Engineer: The target is a UBC core domain-containing protein from a viral metagenome, possibly just one domain of it. The binder is an 85-residue minibinder.

Target: MTNKLFVKRISKEILMYKNDNFKFPNLILRYNEDDLLKWYFIVYDLKDTVFENGIYFGKVTLPNEYPLKPPDFVFITPNGRFQTEKKICTTFSAYHQETYTSTWNILTMMEGMISFMTDQNPDIGLGSMETTIEDKKYLANSSLAWNLQNKEFVKIFPDINDLIKNNLD

Starting binder: DDDEIDRLIRKFLKAAERFPNLSATERRRALHKMKREVRDSLDSKDQFKEFMERFQRAARDRDNGELTRAQDVILPYLHFVYHFQ

Where do they meet?

Analyst: Binder helix 4 lies along the target helix running through T108, G112 and F116, with helices 2 and 3 on either side. All structures and binding effects here are computed, however plausible, and none is measured.

Engineer: Could the first replacement, P76F in helix 4, weaken the interaction?

Analyst: Unlikely; it should strengthen it, and it becomes the baseline. Proline touches target W104 and M109, while phenylalanine also reaches G112 and M113. The ring probably fills hydrophobic space, and removing proline may steady the helix.

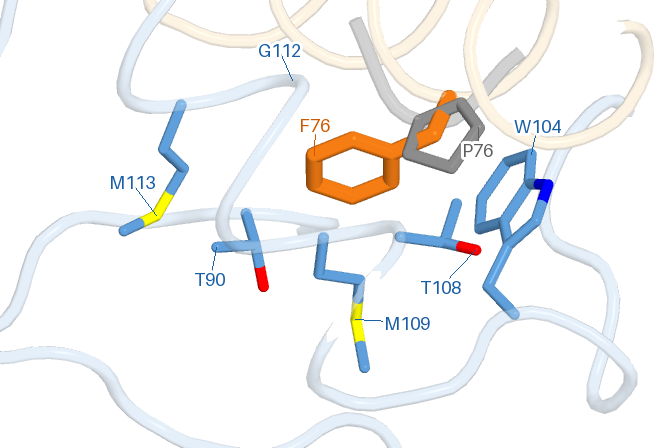
P76F near target W104, M109, G112 and M113, with the old side chain gray, the new one orange and target residues blue. Dashes in these pictures mark polar contacts in a single prediction; the text goes by what most predictions agree on, which may be fewer bonds.

Engineer: Following M52F/R69Y/H79T/F84Y, how does the binder compare with the baseline?

Analyst: It is predicted to bind better, and all four carry forward. In helix 3, F52 extends from target T99 to Y100, T101 and W104. In helix 4, Y69 trades a salt bridge with target E111 for a hydrogen bond and adds packing on M16 and T108, while T79 gives up a hydrogen bond to target T99. In the terminal loop, Y84 gains hydrogen bonds to target G125, L126 and S128. This round cannot apportion the credit.

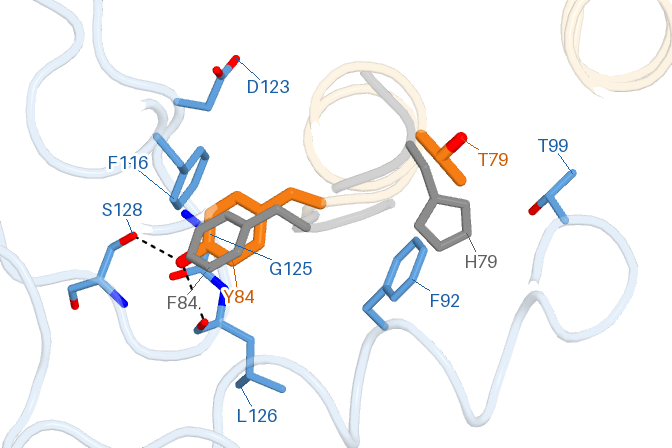
F84Y and H79T with target F92, T99, G125, L126 and S128.

Engineer: Say what D40A/F52K/D72N/F76A does to the interaction.

Analyst: It is predicted to loosen it, so the baseline stays. Binder K52 and A76 both lose aromatic packing, a plausible cause, though K52 bonds to the backbone of target T99. Binder N72 keeps its hydrogen bond to target T103, and position 40 has no steady contact either way.

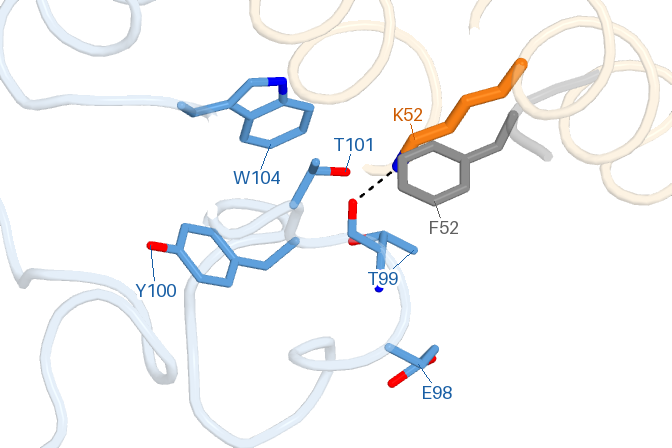
F52K with target T99, Y100, T101 and W104.

Engineer: What does R60H/Y69K/T79Q/V81M do to the strength of the complex?

Analyst: It weakens it greatly in the prediction. Binder K69 gains a salt bridge with target D20 but leaves M16, L107, T108 and E111. Binder Q79 loses target F92, while positions 60 and 81 change little. Lost packing may outweigh the new charge pair.

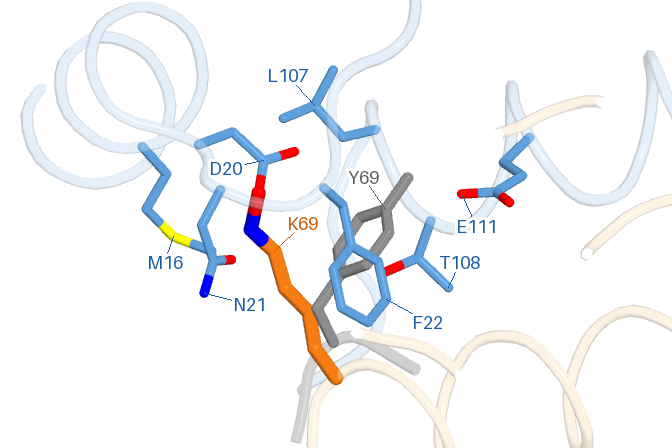
Y69K with target M16, D20, F22 and E111.

Engineer: Could L75V, in helix 4, weaken binding?

Analyst: Yes, it likely does. Both side chains touch target W104, but binder F52 loses target Y100, T101 and W104. The longer leucine may support that neighboring ring.

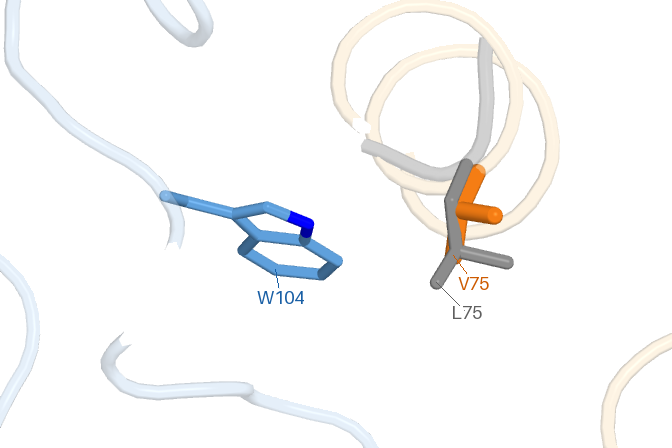
L75V beside target W104.

Engineer: How does R28K, in helix 2, compare with the baseline?

Analyst: It should bind comparably, and is not adopted. Lysine keeps the hydrogen bond to target N26 and packing on S115, exchanging I114 for T118. Either long, basic side chain seems adequate.

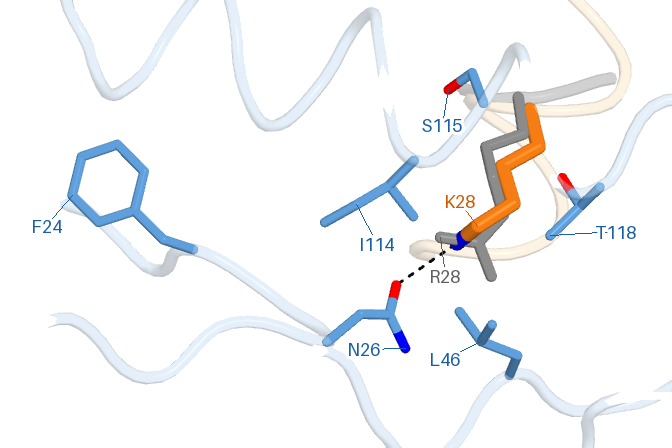
R28K with target N26, I114, S115 and T118.

Engineer: Say what K35W/F52N/Y69H/V73I does.

Analyst: It loosens the modelled interaction. Binder W35 cannot keep lysine's salt bridges to target D119 and D123. Binder N52 and H69 only graze the target, and I73 loses target T108. Any of these losses could contribute.

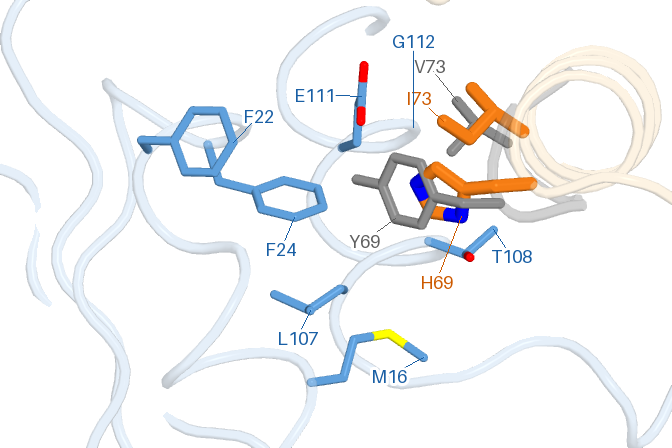
Y69H and V73I with target F22, F24, T108 and E111.

Engineer: What does K35R/R39Q/D72T/Y77F do to the complex?

Analyst: The prediction is a weaker one. Binder positions 35 and 39 both lose their salt bridges to target D123. Binder T72 loses the hydrogen bond to target T103, and F77, lacking a hydroxyl, loses the one to target D119. Together they suggest the polar contacts matter.

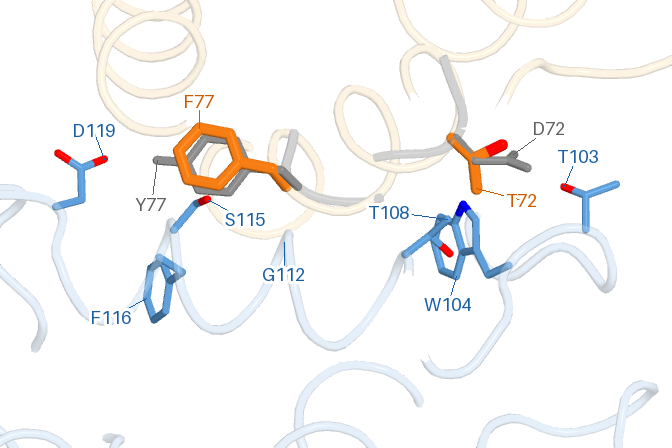
Y77F and D72T with target T103, W104, F116 and D119.

Engineer: Could R28M/K49Q/Y77E/Y84F weaken the interaction?

Analyst: Yes, it likely does. Binder M28 loses the hydrogen bond to target N26, and Q49 scarcely reaches target E98. Binder E77 gains hydrogen bonds but puts negative charge near target D119, while F84 loses tyrosine's bonds to the target loop. No single cause is isolated.

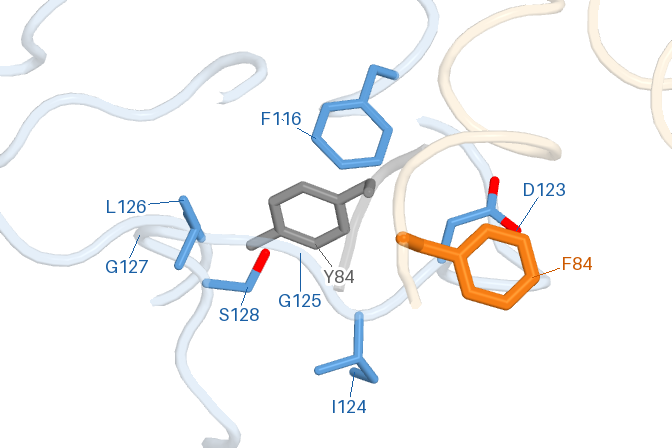
Y84F with target D123, I124, G125, L126 and S128.

Engineer: Following F76A alone, how does the binder compare?

Analyst: It is predicted to bind worse. Alanine keeps target W104 but cannot reach M109, G112 or M113, which supports a role for the ring's bulk beyond simply replacing proline.

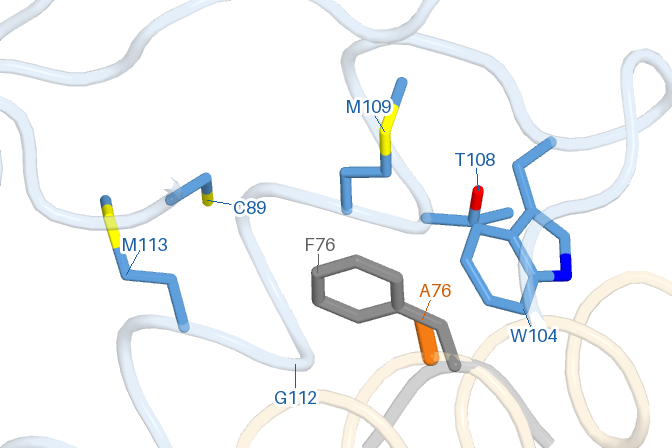
F76A with target W104, M109, G112 and M113.

Engineer: Say what F80L, in helix 4, does to the interaction.

Analyst: Nothing notable; it is expected to hold, and the baseline keeps F80. Leucine loses target I88 and C89 but still packs against F92, M113 and F116, apparently enough hydrophobic contact.

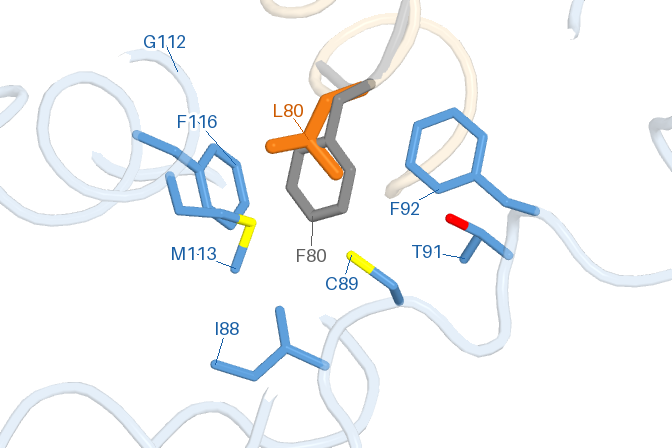
F80L with target I88, C89, F92, M113 and F116.

Engineer: What does H83F, at the end of helix 4, do to the complex?

Analyst: Little in the prediction, so H83 stays. Hydrogen bonds to target H96 and T99 give way to packing on Y95 and T99, perhaps an even trade.

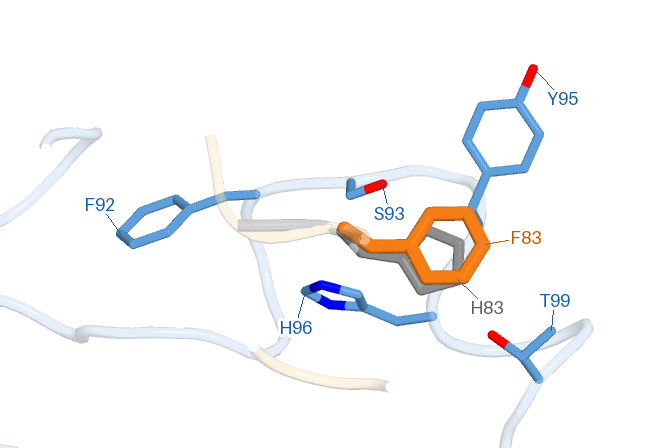
H83F with target Y95, H96 and T99.

Engineer: Could Y84S weaken binding?

Analyst: Yes, it likely does. Tyrosine packs on target F116 and the loop from D123 to L126, and hydrogen-bonds there, while serine only brushes D123. A hydroxyl seems insufficient without the ring's reach and surface.

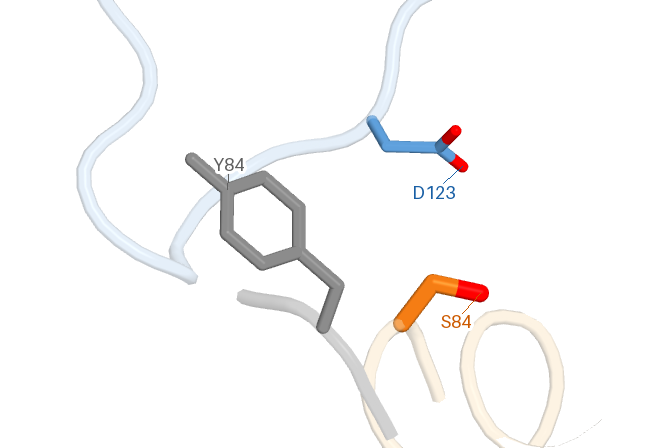
Y84S near target D123, with the old binder laid onto the new pose.

Engineer: Following F80M, how does the binder compare?

Analyst: It should bind comparably, leaving the baseline unchanged. Like leucine, methionine loses target I88 and C89 but keeps F92, M113 and F116; it also touches G112. A ring appears optional here.

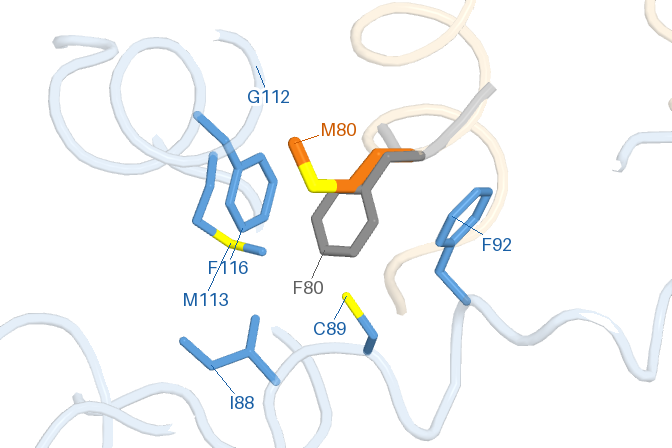
F80M with target F92, G112, M113 and F116.

Engineer: Say what F76Q does to the interaction.

Analyst: It is predicted to loosen it sharply. Glutamine hydrogen-bonds to target T108 and the M109 backbone but loses G112 and M113. Those bonds probably cannot repay burying a polar amide in a hydrophobic spot.

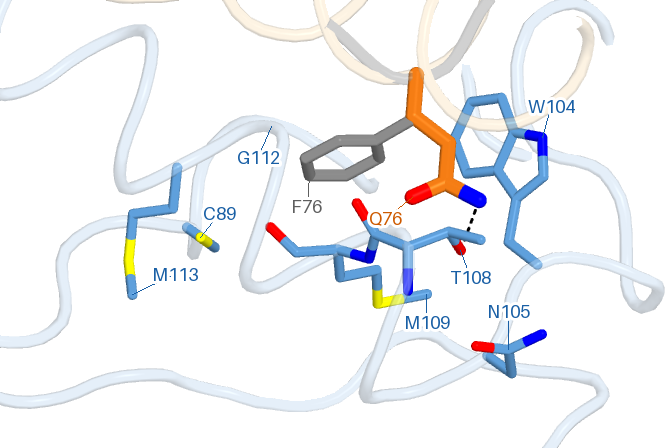
F76Q with target W104, T108, M109, G112 and M113.

Engineer: What does Y69R/D72N/F76A/T79H do to the complex?

Analyst: It is expected to weaken it. Binder R69 forms salt bridges with target D20 and E111 but loses M16 and T108. Binder N72 loses target T103, while H79 regains a hydrogen bond to target T99. F76A is unfavorable alone, so the others' effects remain uncertain.

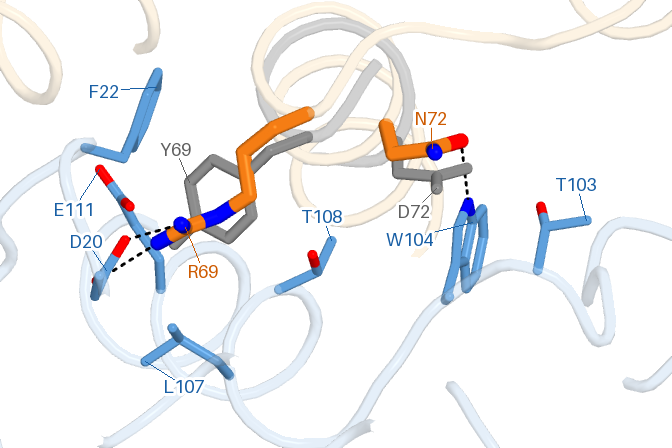
Y69R and D72N with target D20, T103, W104 and E111.

Engineer: Could F80Y weaken the interaction?

Analyst: Yes, it likely does. Tyrosine keeps target F92 and F116 but loses I88, C89 and M113. Since leucine and methionine are tolerated, the added hydroxyl may be too polar or too bulky for this space.

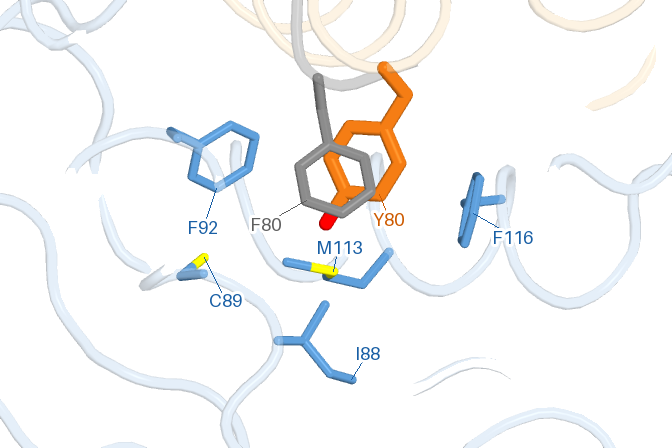
F80Y with target I88, C89, F92, M113 and F116.

Engineer: Which design is best overall?

Analyst: The baseline from round two, carrying M52F/R69Y/P76F/H79T/F84Y. It is predicted to bind far better than the start, with a confidently modelled interface.

Final binder: DDDEIDRLIRKFLKAAERFPNLSATERRRALHKMKREVRDSLDSKDQFKEFFERFQRAARDRDNGELTYAQDVILFYLTFVYHYQ

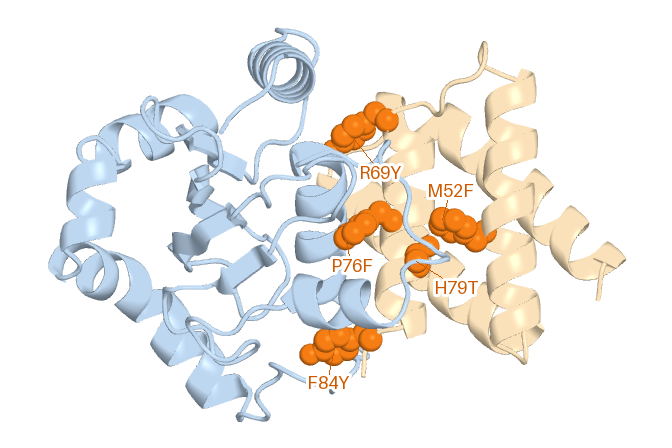
The final complex, with the target pale blue, the binder pale orange and side chains that differ from the start as orange spheres.

Engineer: So what does this target want from a binder?

Analyst: The predictions favor a hydrophobic center on binder helix 4: phenylalanine at 76 against target W104, M109 and M113, leucine over valine at 75, and phenylalanine, leucine or methionine at 80. They also favor tyrosine at 84, reaching the target loop around L126.

Binder F52 and Y69 provide broad flanking contacts, though they are only ever changed in groups. The same caution applies to binder K35 and R39 facing target D123, and to the hydrogen bonds from binder D72 and Y77. Binder position 28 tolerates lysine, and 83 phenylalanine.

The predictions argue against a small or polar residue at binder position 76, tyrosine at 80, serine at 84 and, less certainly, giving up aromatic packing for new polar contacts at 52 or 69.